# Edits to a minibinder for the antitoxin SocA-like Panacea domain

The starting design is a helical minibinder of 85 residues, with no reliably predicted position on its target, an antitoxin SocA-like Panacea domain-containing protein. Every structure and binding outcome here is computed, not measured.

Target: MYDVLKIVNWMRVKNKAELIENENAEELTQMKAMKLLYYVQGVSLVYLKHRMFPDDILAWKYGPAVSKVHQKYQGQREIVGEVSENDIDDYNELSANSRVNNVLNTVWDTFGYMSASQLLKQTHKESPWKNTKQSEVITDDEMKKYFSKIVSE

Starting binder: GLEEEIDAFLEVVLEFLDEEEGKTNAELEDLITSFLELQMWFDLFRQEAKGSLDSPENQARLKAFRDEFNFLRERITDAARRVLQ

Predicted complex (target, then binder):
């Protein structure tokens, strides 16, 4: 397992590259990052057979959330800014593990193009969020149940 | 209360996104994202306050949330109407 903030740094580096190459690319927001982390964890539970990061996914009104990410970026909407050498080191560390890299890129390629509002709409329709009381933890079992259908294609 | 009003407007936003898929623009997406972030911060505020809203500090924060919500609701409503014309 990795510190969830390393996973966010992977996303920040990935999005920075998109921002440089495409004038229409959106800067990654705190809200979008937390929804993508929900997908990372769900896919990891099925594909890796364990969590990618130890943090719980919470069922907030605005969709799945990760408390440590919100605390880290409190007061910031966009979270990419300037990418440091440490951020690049985190990206390279995660990318060097082929199974981890596969999960991260699969999630990014599948969901990373979606807007925060599209991700809100989609996560509200998915059983892990729907079956969890507001503000409670979306359990590993709920995520595995749902994502086993998605990953097994 | 403010919680119920925010919740009701979230349902309005979700219904709009479902029914009018593809009819958004950059302005509207930006406003909706700001509203979703407001809801996130409001939920955190409620958890931190743990039912102790009486302090002058918490009352000031509650007023700030209400003012911002009223602003965003008006702006989103206006932007959505323009998109649908």
């Amino acid at each position: 397992m990795y510190d969830v903030l390393k996973i966010v740094n992977w996303m920040r580096v990935k999005n920075k590259a998109e921002l440089i190459e495409n004038e229409n690319a959106e800067e990654l927001t705190q809200m979008k990052a937390m929804k993508l982390l929900y997908y990372v964890q769900g896919v990891s539970l099925v594909y890796l057979k364990h969590r990618m990061f130890p943090d719980d996914i919470l069922a907030w009104k605005y969709g799945p959330a990760v408390s440590k990410v919100h605390q880290k970026y409190q007061g910031q909407r966009e979270i990419v800014g300037e990418v440091s050498e440490n951020d690049i080191d985190d990206y390279n560390e995660l990318s060097a593990n082929s199974r981890v890299n596969n999960v991260l890129n699969t999630v990014w390629d599948t969901f990373g193009y979606m807007s925060a509002s599209q991700l809100l709409k989609q996560t509200h329709k998915e059983s892990p969020w729907k079956n969890t009381k507001q503000s409670e933890v979306i359990t590993d079992d709920e995520m595995k149940k749902y994502f086993s259908k998605i990953v097994s294609e | 209360g403010l919680e119920e009003e925010i919740d009701a407007f979230l349902e309005v936003v979700l219904e709009f996104l479902d029914e009018e898929e593809g009819k958004t623009n950059a302005e509207l997406e930006d406003l909706i994202t700001s509203f979703l972030e407001l809801q996130m911060w409001f939920d955190l505020f409620r958890q931190e306050a743990k039912g102790s809203l009486d302090s002058p500090e918490n009352q000031a924060r509650l007023k700030a949330f209400r003012d911002e919500f009223n602003f965003l609701r008006e702006r989103i409503t206006d932007a959505a109407r323009r998109v649908l014309q």

Each design edits the best binder so far, called the parent, and is compared with it.

## Design 1: L14Q and D43Y

Versus the parent, this variant is predicted to be the weaker binder. Helix 1 trades a hydrophobic leucine for a polar amide, and helix 2 trades an acid for an aromatic ring. Neither binder is placed reliably, so contacts cannot explain the loss.

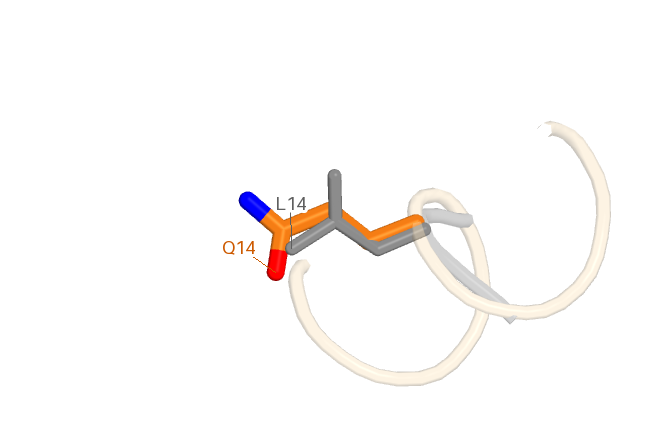
L14Q, with the old binder overlaid on the new pose: old side chains are gray, new ones orange and target residues blue, though none is near enough to draw here. These views use one predicted model apiece and draw its polar contacts as dashes; the description keeps to bonds found in a majority of the models.

## Design 2: M40E and K50G

Following these edits, predicted binding is reduced. A flexible hydrophobic residue on helix 2 becomes charged, and a loop lysine loses its side chain. With the placement uncertain, either could be responsible.

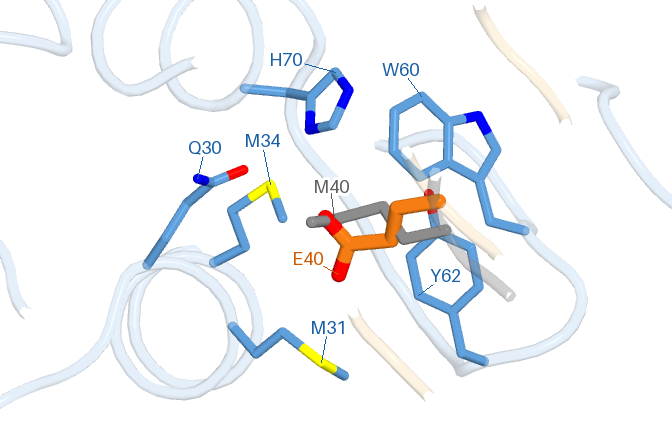
M40E with target Q30, M31, M34, W60, Y62 and H70.

## Design 3: D30P and M40V

This pair appears detrimental to modelled binding. No dependable contacts emerge, but proline and branched valine both suit helices poorly and may unsettle helix 2.

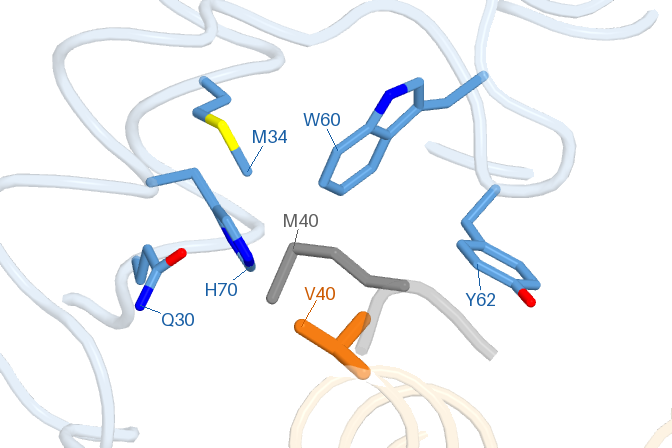
M40V with target Q30, M34, W60, Y62 and H70.

## Design 4: L17S and M40L

This variant is expected to bind more weakly than the parent. Leucine keeps binder position 40 hydrophobic, while serine removes nonpolar surface from helix 1. The pose remains unresolved, as does the cause.

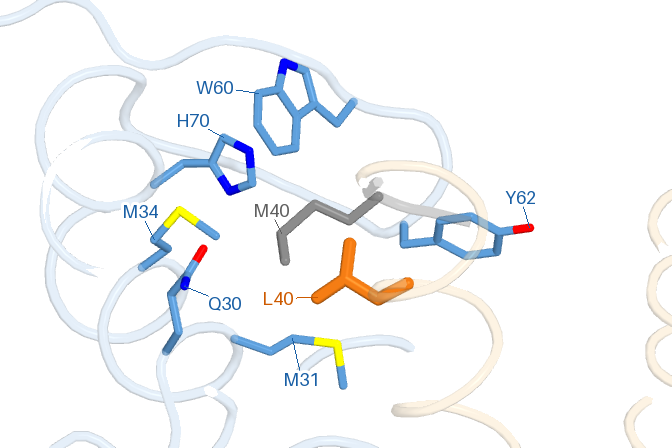
M40L with target Q30, M31, M34, W60, Y62 and H70.

## Design 5: L17Y and E21Q

After these edits, computed binding falls. Helix 1 gains a bulky ring and loses a negative charge, with no trustworthy interface to show which matters.

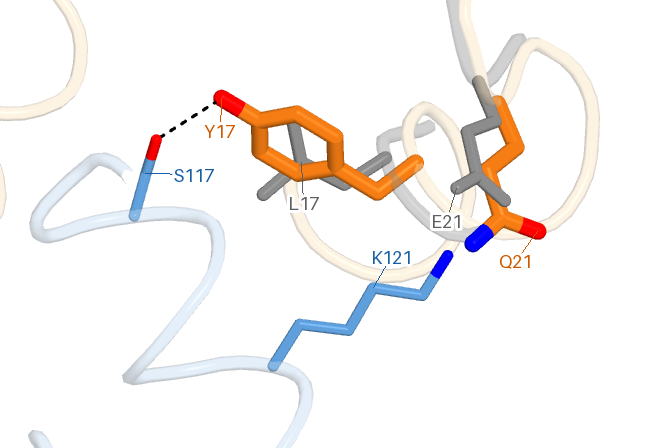
L17Y and E21Q with target S117 and K121.

## Design 6: D30Q and D43N

These edits look harmful to predicted binding. Both replace helix 2 acids with neutral amides, hinting that negative charge is useful there, although the binder's position is still unclear.

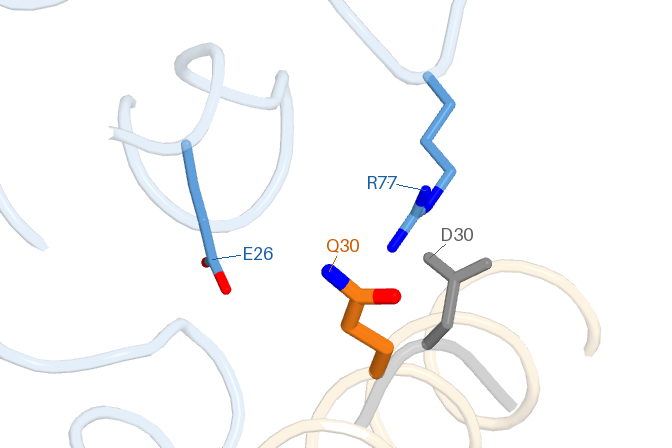
D30Q with target E26 and R77.

## Design 7: E37Y

Against the parent, E37Y is modelled as the weaker binder. An aromatic ring replaces an acid on helix 2, and neither version docks convincingly enough to supply a reason.

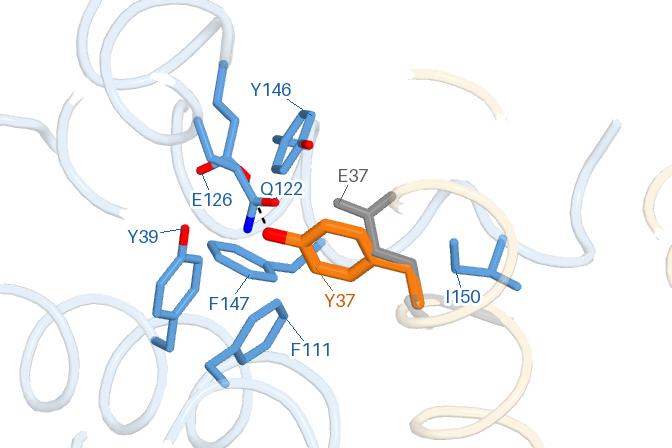
E37Y, with the old binder overlaid on the new pose, among target residues including Y39, F111, Y146 and F147.

## Design 8: E29K and D30E

With these edits, expected binding declines, and the starting design remains the parent. Reversing a charge on helix 2 is more drastic than lengthening the neighboring acid, but the uncertain pose leaves the cause open.

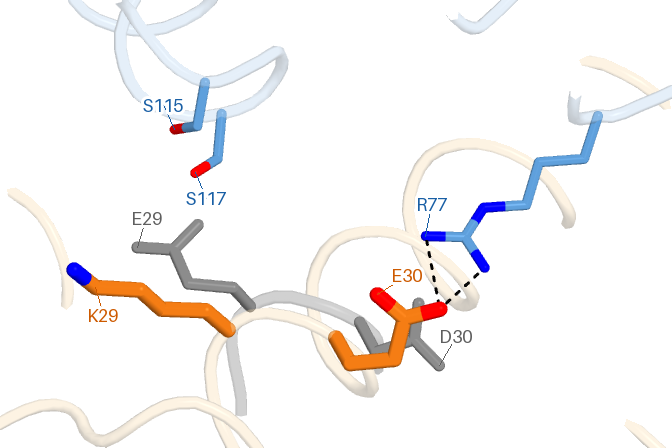
E29K and D30E with target R77, S115 and S117.

## Design 9: Q39G

Q39G appears highly beneficial to predicted binding and is carried forward. The binder now takes a defined position, with G39 on helix 2 just grazing target Y62. Glycine usually destabilizes helices, so the gain plausibly comes from making room: glutamine may have kept the helix from approaching the tyrosine.

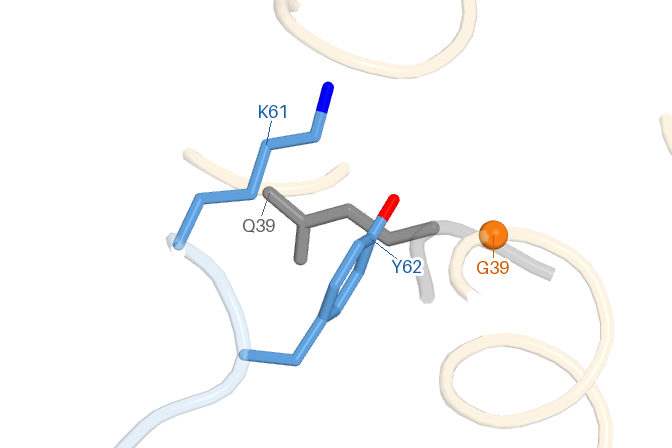
Q39G with target K61 and Y62.

## Design 10: E37Y and L44D

Versus the parent, this variant is predicted to be much the stronger binder, and both edits are kept. Binder E37 hydrogen-bonds to the backbone of target M31 and rests against R77. Y37 preserves those contacts, lies against target T29, Q30 and M31, and adds hydrogen bonds to T29 and the Q30 backbone. Binder L44 leans on target H70 and Q74, whereas D44 gives up Q74 and adds a hydrogen bond to H70.

Elsewhere, contacts from binder D7, D30 and M40 to target K61, R77 and M34, respectively, are lost. The new bonds presumably outweigh them, though neither edit can take sole credit. E37Y alone hurts the starting design, so any benefit may depend on G39, D44 or both.

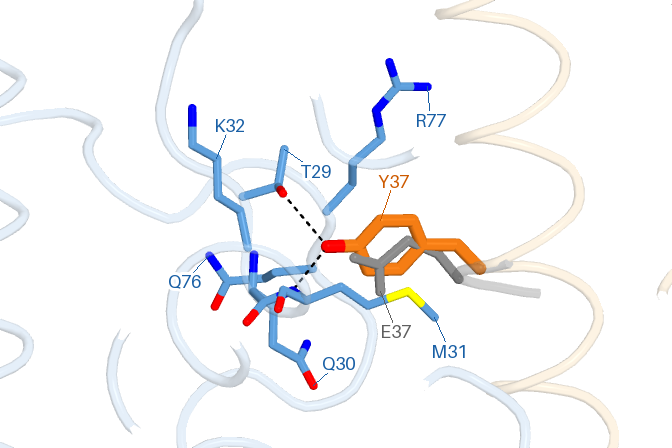
E37Y with target T29, Q30, M31, K32, Q76 and R77.

## Design 11: D18K

Following D18K, modelled binding is essentially unaltered, and the parent stays. On helix 1, the salt bridge from D18 to target K125 gives way to a glancing contact with K121, and binder L17 loses its packing against K121. These interactions seem to contribute little net stability, as is common for charge pairs that compete with water.

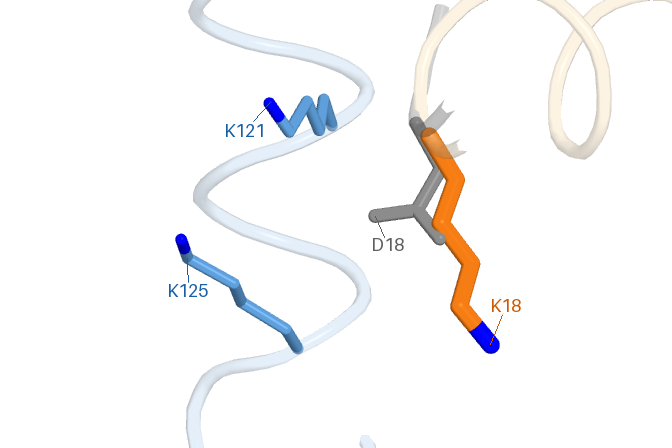
D18K with target K121 and K125.

## Design 12: T24V and D30E

This pair appears beneficial to computed binding and becomes the parent. In the binder's loop, T24 has no consistent partner, while V24 brushes target S117. E30 retains the salt bridge that D30 makes with target R77.

The clearer change is at binder E29, which now rests on target S115 and hydrogen-bonds to the backbone of A116 and S117. The longer acid or the altered loop may let the start of helix 2 seat better.

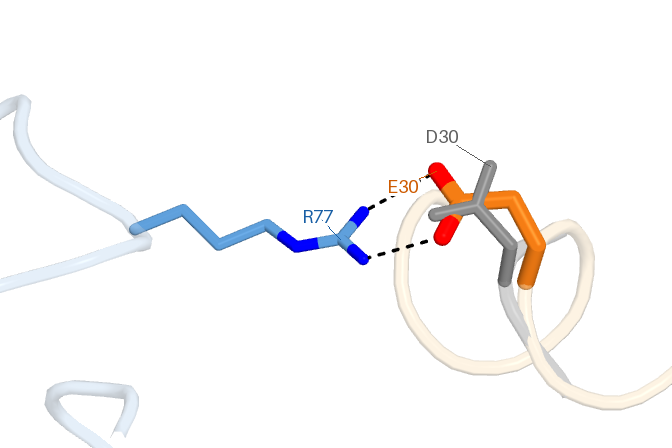
D30E with target R77.

## Design 13: D18K and D43T

This variant is expected to bind about as well as the parent and is not kept. K18 again trades the bridge to target K125 for a light touch on K121. T43 only skims target K61, with which D43 forms a salt bridge, and binder L36 loses contact with target Y62. Both bridges therefore seem dispensable.

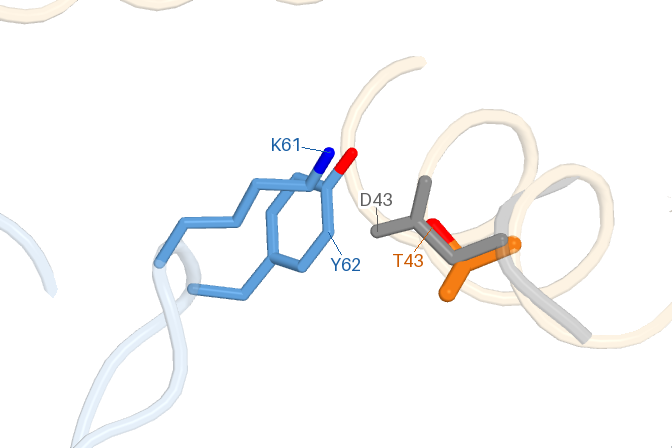
D43T with target K61 and Y62.

## Design 14: T33W and Y37D

After these edits, predicted binding drops sharply. Binder T33 sits against target R77 and A116, and W33 extends that reach to T29, M31 and K32. D37, however, loses the tyrosine's hydrogen bonds and scarcely reaches target M31 and R77. Binder E29 also stops packing against target S115. Extra bulk one turn away apparently cannot replace the tyrosine, and may itself disturb the fit.

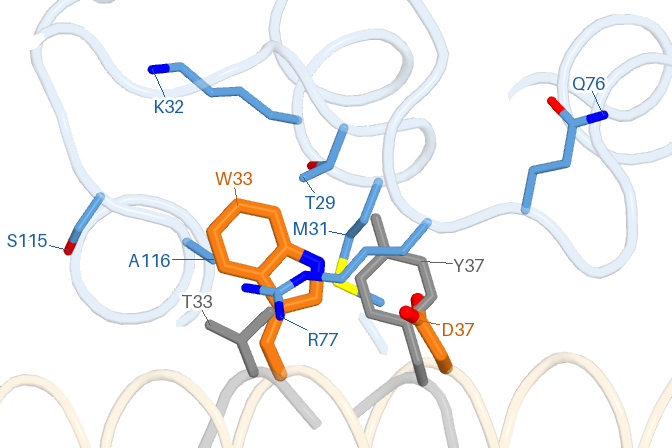
T33W and Y37D with target residues including T29, M31, K32, R77 and A116.

## Design 15: D18P and Y37R

These edits appear severely detrimental to modelled binding. R37 gives up the tyrosine's hold on target T29, Q30 and M31, retaining only packing against the like-charged R77. P18 loses the bridge to target K125 and grazes K121.

Helix 1 contacts also rearrange: the L14 backbone bonds to target K121, and binder E19 pairs with K121 and K125 as binder E21 lets go of K121. Since the D18 bridge is expendable, losing Y37 is a likely cause, but proline may also distort the helix.

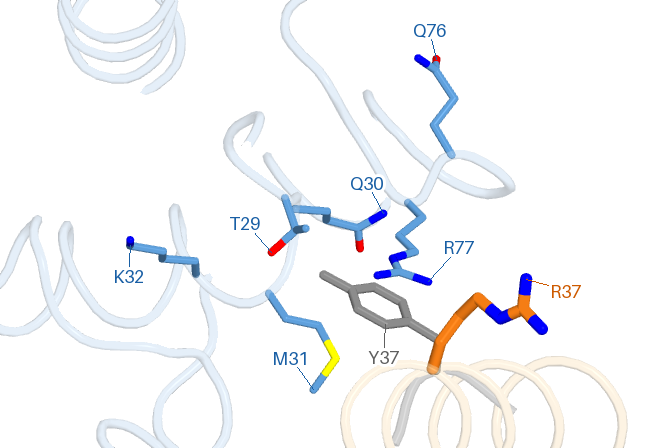
Y37R with target T29, Q30, M31, K32, Q76 and R77.

## Design 16: E29V and D44A

Against the parent, this variant is predicted to be far weaker. Binder E29 hydrogen-bonds to target S115 and S117 and to the backbone of A116 and S117, while V29 merely brushes S115. A44 loses both the bond and the packing that D44 makes with target H70. New contact between binder L36 and target S117 does not compensate. At least one of these acids probably serves as an anchor that a small nonpolar side chain cannot replace.

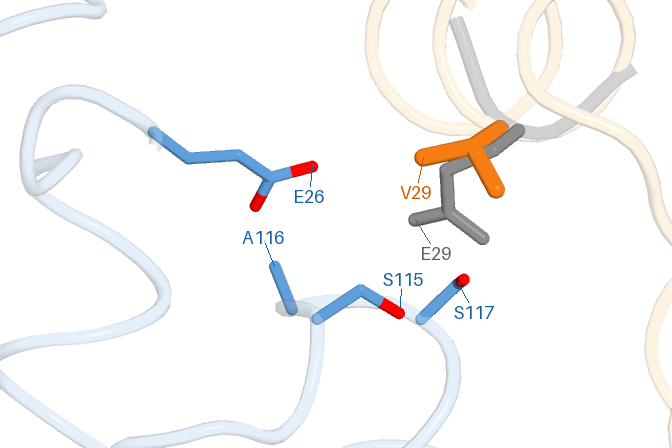
E29V with target E26, S115, A116 and S117.

## The combined edits: T24V, D30E, E37Y, Q39G and L44D

Design 12 is the best overall, with a confidently modelled interface and far better predicted binding than the start.

Final binder: GLEEEIDAFLEVVLEFLDEEEGKVNAELEELITSFLYLGMWFDDFRQEAKGSLDSPENQARLKAFRDEFNFLRERITDAARRVLQ

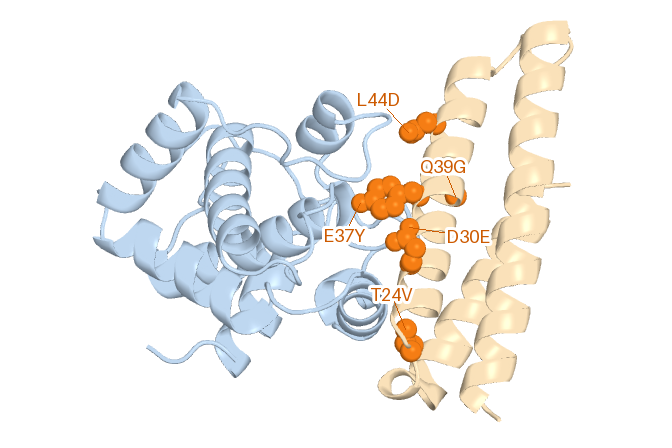
The final complex, with the target pale blue, the binder pale orange and side chains that differ from the start as orange spheres.

## What this target wants

The predictions favor a binder whose helix 2 lies close to the target, with glycine at position 39, where the final model shows a backbone hydrogen bond to target Y62. In that setting they favor tyrosine at 37, offering a ring and hydrogen bonding to target T29 through M31. Acids suit binder position 29 against target S115 through S117, position 30 against R77, and position 44 against H70. These preferences come from paired edits, so their individual weights are uncertain.

Hydrophobic side chains complete the modelled interface. Binder M40 nestles among target M31, W60, Y62 and H70, L36 meets M31, Y62 and L120, and helix 1 contributes L10, L14 and L17. The salt bridges from binder D18 and D43 look more negotiable.

The predictions argue against glutamine at binder position 39, the paired edits that replace Y37 with a charged residue, and making both 29 and 44 nonpolar. Designs that put proline in a helix or replace L14, L17 or M40 also fare worse, though none isolates the cause.